# Reading the interface of a minibinder against a Streptomyces acetyltransferase

Target, an acetyltransferase from Streptomyces (possibly one domain of it): MASGPVPPSGATDPVVARVEWFHETVARECCRVRERYGPFVLHLRPFQGAFPARPHPAERERVFTAAEVRDLLRTQRERQAPRGLEWLAETAPALRAACEEAGLVVREHPVLLIDPCEDGSGEAACAPAPGARLLASHDWRVEHAIAVAHVGFAYPGTNRGPEGRGSVAELLASGDLRREAAEAARRIHAGTRALAIAETPEGPVATGQFNTLDDLAEIIAVATLPEARRRGHASAVLRTLIAEARSRRLRTMFLTAADEEVARIYESVGFKRLATVLEAGEGGPTGGA

Starting binder, 63 residues: MRYLGRRIYPVEDPDGKRMLQIVFIFEDENGNLYYQTYYVDDDDDEDLDSLMYFFYRYLFNLF

A model of the two together, with the target as the first chain:
Amino acid sequence: MASGPVPPSGATDPVVARVEWFHETVARECCRVRERYGPFVLHLRPFQGAFPARPHPAERERVFTAAEVRDLLRTQRERQAPRGLEWLAETAPALRAACEEAGLVVREHPVLLIDPCEDGSGEAACAPAPGARLLASHDWRVEHAIAVAHVGFAYPGTNRGPEGRGSVAELLASGDLRREAAEAARRIHAGTRALAIAETPEGPVATGQFNTLDDLAEIIAVATLPEARRRGHASAVLRTLIAEARSRRLRTMFLTAADEEVARIYESVGFKRLATVLEAGEGGPTGGA
Amino acid sequence: MRYLGRRIYPVEDPDGKRMLQIVFIFEDENGNLYYQTYYVDDDDDEDLDSLMYFFYRYLFNLF
């Protein structure tokens, strides 16, 4: 039997270490090249940089210097890679100071956790959830869920706006989502992804998914169309996903919220604070990304 | 940066192999457009999905 990567030791909380391992594994699956650069790791696709750097697992506990961060930024510029770093604050406590001394702006993204099997867990999420459902692997709405995510992320925030089903219809007509939807269907069939939508009589308006590695589930791609926001649809999607995770006996479900405001909304659904993703980048606008 | 959307273009590499060019489009507060471009083999749906998974994770969850 092949064994997967062993989660790194040395983290304060074993669950935090497993989340860090999950993040690293996703990066490795996306990229063909993993390159050490000083105390950092770059995950690269051929001929280009792909993602922010991360602290190398063997170096997480050490003191970092601003000079090391500036050297990293130079190589990222040369490779046309995203300039910056992303990591869990708890796993590399000294890195933030070095990033700030190097002139980077550090943004915080709360990581939240729920145990779907725990009594009282997701109590609000277990309330009736009209209009939300899981999608079977061959549900014709799989492509629609993906379209809803794309439209929702193009107009971030919690405020209602005019964008909605028309934009979804245009995206579906383009055909650009068909291959993504086909692979999503395969992953749902294999049991490694669950995808949910919330619908109105006029069509789908919200979506979200979770993906599993081992016994962990990460929620991603939670979005509501601007025209349908503030009507409980995202909560209905979350309740559906939590109920599915419970039926699968998954006890570790987590997500990263965009900011503190969004995190408080997830807390009201029953999630608890676990950790903080730190995103260090060159100054300037990062709105909505 | 505000994510504006994604475009997919069929292309060929120098050897004639079919590929998808994936362009993620962003806008800063001044209205300047920025592009992140990736290439996926035309027949590699798993790679496309992994790229999209990472991209969604990188955008962080909304509500």

The site has a charged rim, including target Arg179, Glu183, Arg187 and Arg193, and a more hydrophobic stretch running past Phe153 and Ile220 to Leu238 and Tyr266. The binder lays its strands and an acidic loop along the edge, its helix across the middle, and its tail, residues 60 to 63, into the far end.

All structures and outcomes here are computed, with each effect judged by comparing a model's scores for the predicted interfaces. Every trial modifies the best design so far, called the reference, and changed residues always belong to the binder.

## Trial 1: Leu48 to Ile, Phe54 to Lys, Leu62 to Ile

This variant comes out behind in the prediction, and its pose shifts. On the helix, Ile48 rests against target Arg179, while Lys54 gives up the ring's packing on Ala27 and Cys30. In the tail, Ile62 leaves target Phe153 and Pro156 and loses the backbone hydrogen bonds to Val222 and Tyr266, forming one to Thr224 instead. Either loss could be responsible.

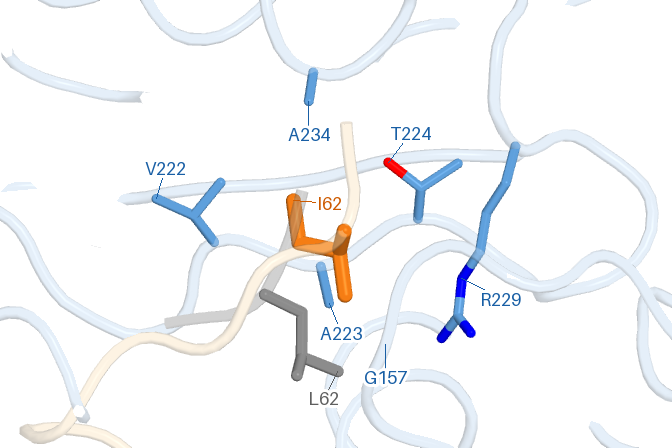
Leu62 to Ile near target Val222, Ala223 and Thr224, with the old binder laid onto the new pose; the old side chain is gray, the new one orange and the target blue. In every panel, a dashed line is a polar contact in that particular model; the text goes by what most predictions agree on, which may be fewer bonds.

## Trial 2: Asp49 to Asn

The amide makes a poorer predicted binder. Asp49, early in the helix, forms salt bridges with target Arg187 and Arg193, whereas Asn offers only a hydrogen bond to Arg193. The side chains are nearly the same shape, so the lost charge is the likely cause.

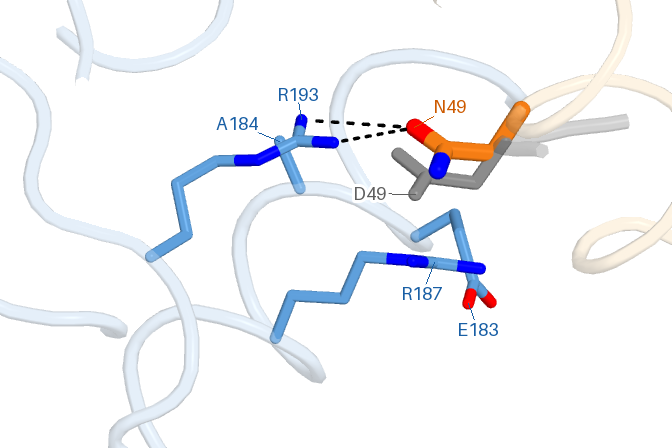
Asp49 to Asn beside target Glu183, Arg187 and Arg193.

## Trial 3: Tyr53 to Phe, Tyr56 to Phe, Leu59 to Arg

The result is far inferior by the score, and the model cannot place the binder reliably. In the reference, the hydroxyls of these helix tyrosines can bond to the target, Tyr53 at Glu218 and Tyr56 at His150, while Leu59 lies against Phe153. Removing both hydroxyls and putting a charge on a hydrophobic contact may each contribute.

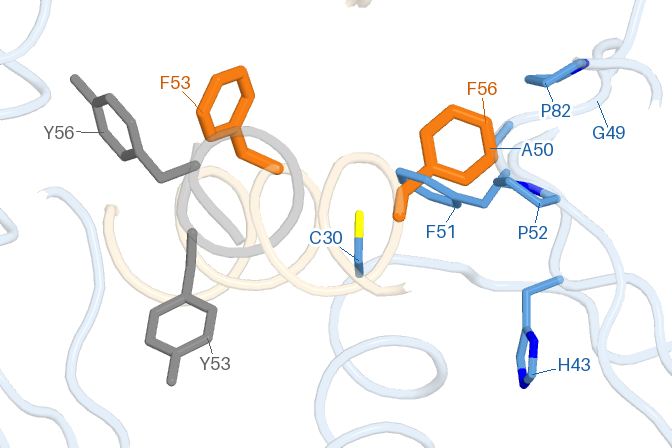
Tyr56 to Phe and Tyr53 to Phe, with the variant laid onto the earlier design's pose and target Cys30, Phe51 and Pro52 among the residues drawn.

## Trial 4: Phe26 to Ser

The prediction is essentially unchanged. Neither side chain keeps a contact with the target from this spot on the second strand, which may explain why so drastic a swap goes unnoticed.

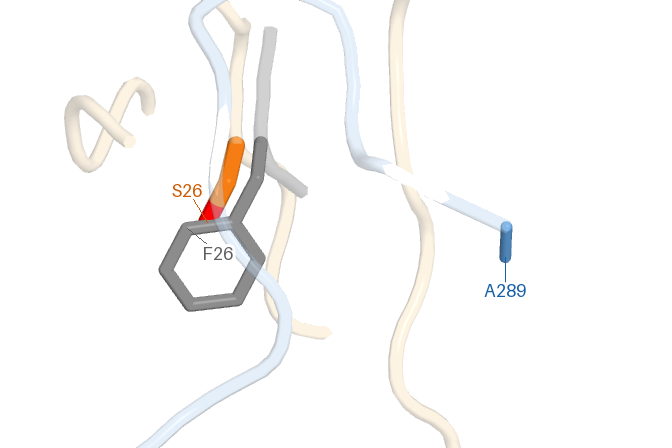
Phe26 to Ser, with target Ala289.

## Trial 5: Arg57 to Glu, Leu59 to Met, Phe60 to Leu

Together these fall far behind in the prediction, leaving no dependable pose. Arg57 in the helix pairs with target Glu86 and lies against Glu218, so a glutamate here would plausibly be repelled. The variant also alters the contact with target Phe153 and removes the Phe60 ring from His109, Thr256, Ala258 and Val277, so the charge reversal cannot take all the blame.

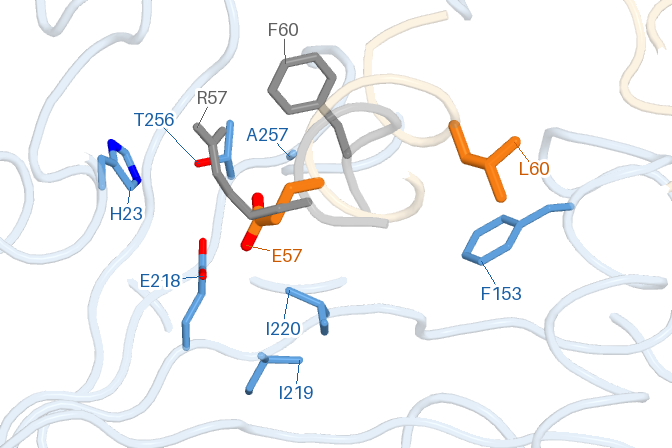
Arg57 to Glu and Phe60 to Leu near target His23, Glu218, Ile220 and Thr256.

## Trial 6: Leu4 to Phe, Arg6 to Asn, Glu46 to Arg

This design is inferior by the score. On the first strand, position 4 only grazes the target either way, but Asn6 trades a salt bridge with target Glu180 and a bond to the Asp176 backbone for a hydrogen bond to His150. In the loop, Arg46 removes a like-charge encounter with target Glu183, yet any benefit appears outweighed.

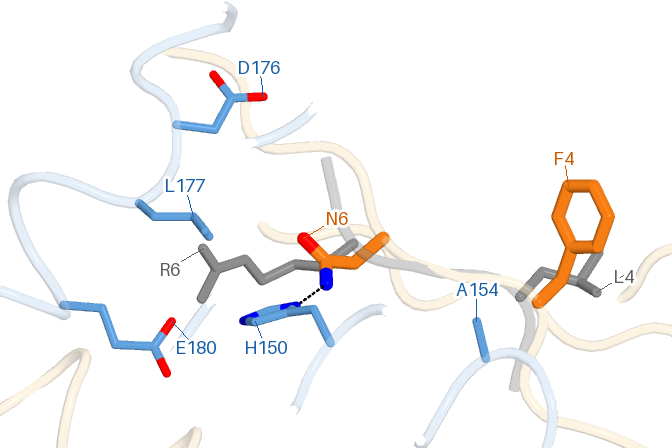
Arg6 to Asn and Leu4 to Phe near target His150, Ala154, Asp176 and Glu180.

## Trial 7: Asp49 to Lys

Lysine gives a much poorer predicted binder, with no trustworthy placement. It puts a positive charge where Asp pairs with target Arg187 and Arg193. Neutralizing this position hurts and reversing it hurts more, which points strongly to electrostatics.

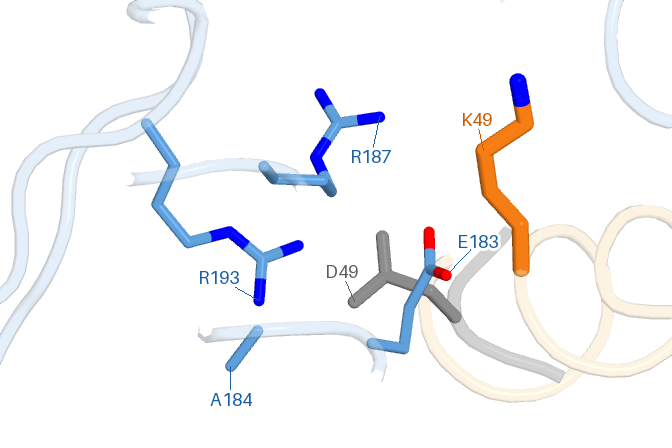
Asp49 to Lys, with target Glu183, Arg187 and Arg193.

## Trial 8: Asp41 to Glu

The two designs come out level in the prediction. At the end of the third strand, both acids only brush target Arg179, and the extra length seems to add nothing.

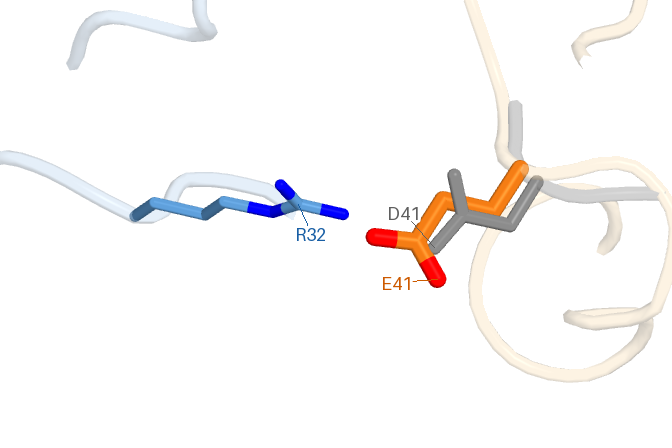
Asp41 to Glu, with target Arg32.

## Trial 9: Arg18 to Pro, Tyr58 to Met, Leu62 to Gln

This combination comes out ahead in the prediction and becomes the reference. Position 18, on the second strand, stays clear of the target. In the helix, Met58 meets target Glu86 where Tyr met Pro52. Gln62 keeps leucine's packing on target Phe153 and Pro156 and its backbone bonds, and adds a hydrogen bond to the Gly157 backbone. A side chain that both packs and bonds is an appealing explanation, though it is not tested alone.

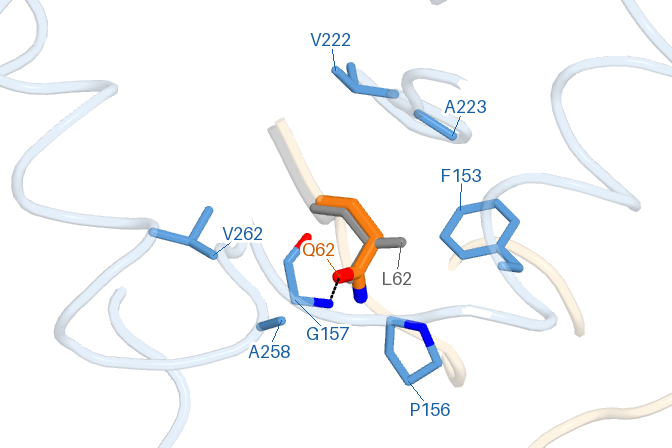
Leu62 to Gln among target Phe153, Pro156, Gly157 and Val222.

## Trial 10: Tyr34 to Ile

By the score, little changes. Tyr34 on the third strand leans on target Pro285, and Ile lets go of it. That contact, near the end of the target chain, appears dispensable.

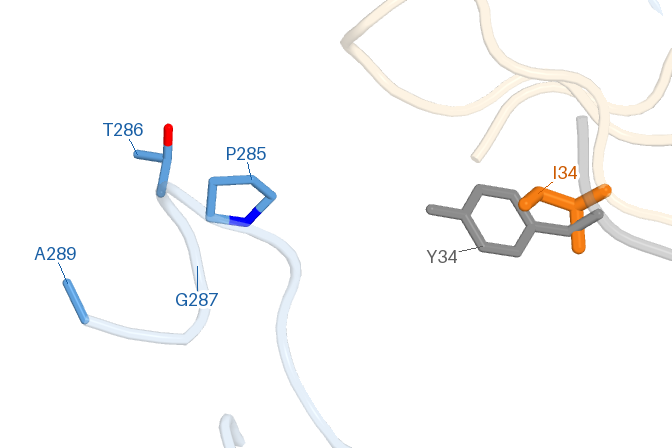
Tyr34 to Ile near target Pro285 and Thr286.

## Trial 11: Arg6 to Tyr, Asn32 to Leu, Phe60 to Met

These changes yield a poorer predicted binder. Tyr6 still reaches target His150 and Asp176 and adds Leu177, but the salt bridge with Glu180 becomes a hydrogen bond. Met60 keeps much of the ring's packing but misses target Val277. Position 32 makes no lasting contact, leaving the lost charge and the lost ring as the likelier causes.

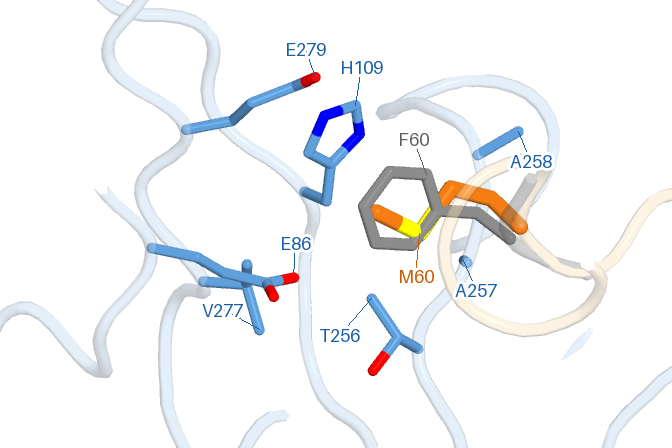
Phe60 to Met among target His109, Thr256, Ala258 and Val277.

## Trial 12: Tyr34 to Gln, Asp42 to Tyr, Glu46 to Gln

The variant ties with the reference in the prediction. Gln34 releases target Pro285. In the loop, Tyr42 loses the salt bridge with target Arg179 but keeps the backbone hydrogen bond, and Gln46 removes a negative charge beside Glu183. The effects may be small, or they may cancel.

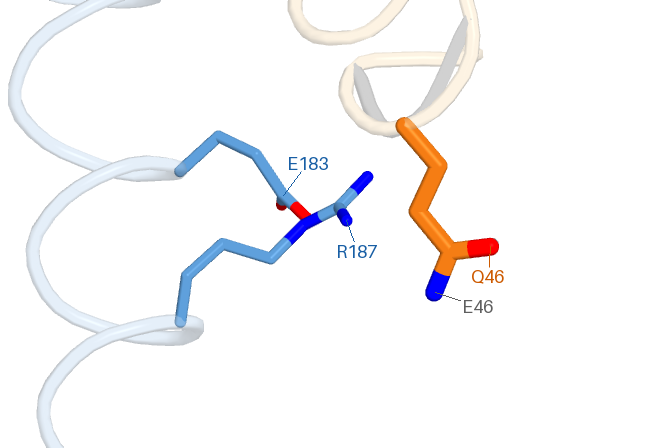
Glu46 to Gln near target Glu183 and Arg187.

## Trial 13: Tyr3 to His, Asp13 to Val, Tyr38 to Leu

The design lands far behind in the prediction. Tyr3, on the first strand, bonds to target His150 and packs against it and Phe153, while the shorter His hardly reaches them. Positions 13 and 38 have only glancing contacts to lose. Tyr3 is the clearest suspect, although binder Asp42 and Tyr56 also lose polar contacts.

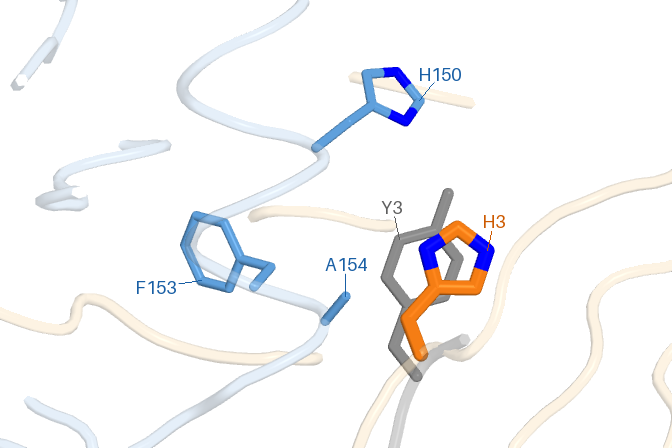
Tyr3 to His beside target His150, Phe153 and Ala154.

## Trial 14: Asp45 to Ser

Serine is superior by the score, and this design becomes the reference. In the loop, Asp45 forms salt bridges with target Arg179 and Arg186 but also presses against the acidic Glu183. Ser45 simply rests on Arg186. Nearby, the binder's Asp44 backbone gains a bond to target Arg179, and its Glu46 trades proximity to Glu183 for packing on Arg187. Easing this cluster of negative charge may be worth more than the salt bridges.

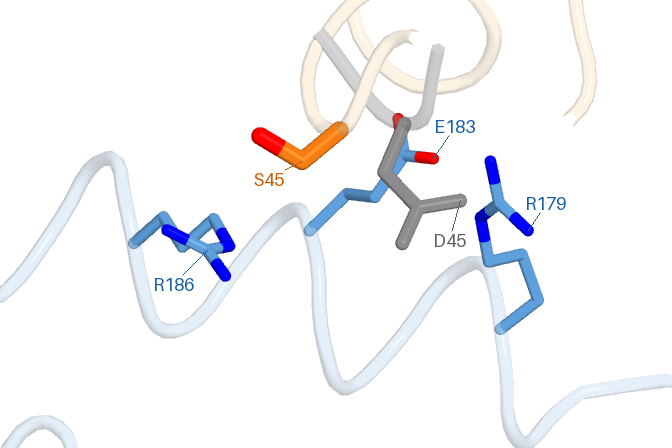
Asp45 to Ser among target Arg179, Glu183 and Arg186.

## Trial 15: Arg2 to Lys, Arg6 to Lys, Gln62 to Phe

This is a far poorer predicted binder. The lysines preserve charge on the first strand, but Lys2 loses hydrogen bonds to target Ala154 and Tyr155, and Lys6 loses the one to Asp176. Phe62 holds no stable contact at all, perhaps because the ring is too bulky for the space Gln fills. Any of these losses could contribute.

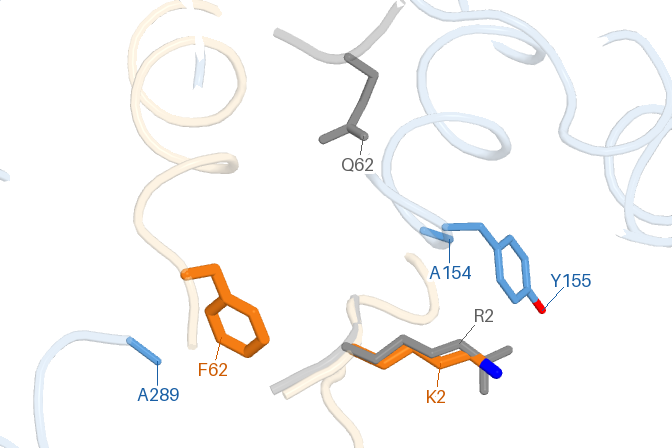
Gln62 to Phe and Arg2 to Lys, with the old binder laid onto the new pose and target Ala154, Tyr155 and Ala289 drawn.

## Trial 16: Tyr3 to Trp, Asp49 to Tyr, Phe63 to Tyr

By the score, the variant is greatly inferior. Trp3 still packs on target His150 and Phe153 but loses the hydrogen bond. Tyr49 gives up the salt bridges with target Arg187 and Arg193, a loss already costly in trial 2. Tyr63 keeps the terminal ring's contacts, though its hydroxyl may sit poorly in the largely hydrophobic pocket.

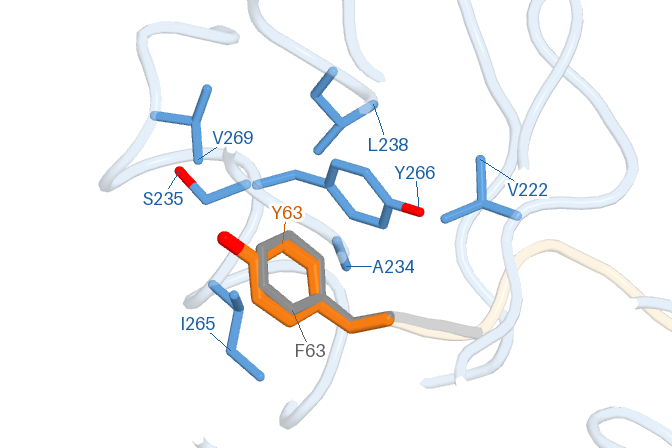
Phe63 to Tyr among target Leu238, Ile265, Tyr266 and Val269.

## Trial 17: Met1 to Gly, Tyr56 to Lys, Phe60 to Ala

This set comes out behind in the prediction. Gly1 drops a contact with target Ala289. Lys56 gains a salt bridge with target Glu180 but loses the bond to His150 and the packing on Ile220 and Ala221. Ala60 no longer reaches target His109 or Val277. The new ion pair apparently cannot repay the combined losses.

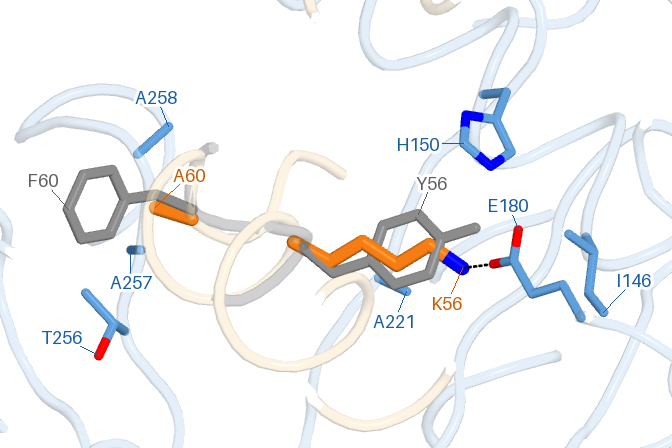
Tyr56 to Lys and Phe60 to Ala near target His150, Glu180, Ala221 and Thr256.

## The final design

The best design is that of trial 14, carrying Arg18 to Pro, Asp45 to Ser, Tyr58 to Met and Leu62 to Gln. It comes out far ahead of the start in the prediction, with a confidently modelled interface.

Final binder: MRYLGRRIYPVEDPDGKPMLQIVFIFEDENGNLYYQTYYVDDDDSEDLDSLMYFFYRMLFNQF

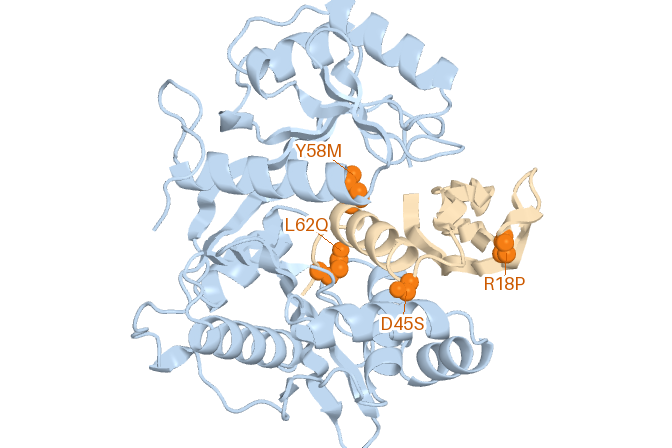
The whole final complex, with the target pale blue, the binder pale orange and the side chains that differ from the start as orange spheres.

## What this target wants

The clearest lessons come from single changes. The predictions favor an acid at binder position 49, facing target Arg187 and Arg193, and the small, neutral Ser over Asp at 45, beside target Glu183. Binder positions 26, 34 and 41 tolerate the swaps tried.

The remaining preferences rest on grouped changes and are less certain. The predictions favor tyrosines that both pack and hydrogen-bond at binder positions 3, 53 and 56, arginines at 2, 6 and 57, and Leu at 59 against target Phe153. In the tail they favor Phe at 60 and 63 and Gln at 62. Binder Asn61, never varied, ties this tail to the target's backbone in the model.

The predictions argue against neutral or positive side chains at 49, an acid at 57, smaller replacements for Phe60, and Ile or Phe at 62. They also suggest judging each salt bridge by its neighbors, since an acid that reaches an arginine on this rim may also crowd a glutamate.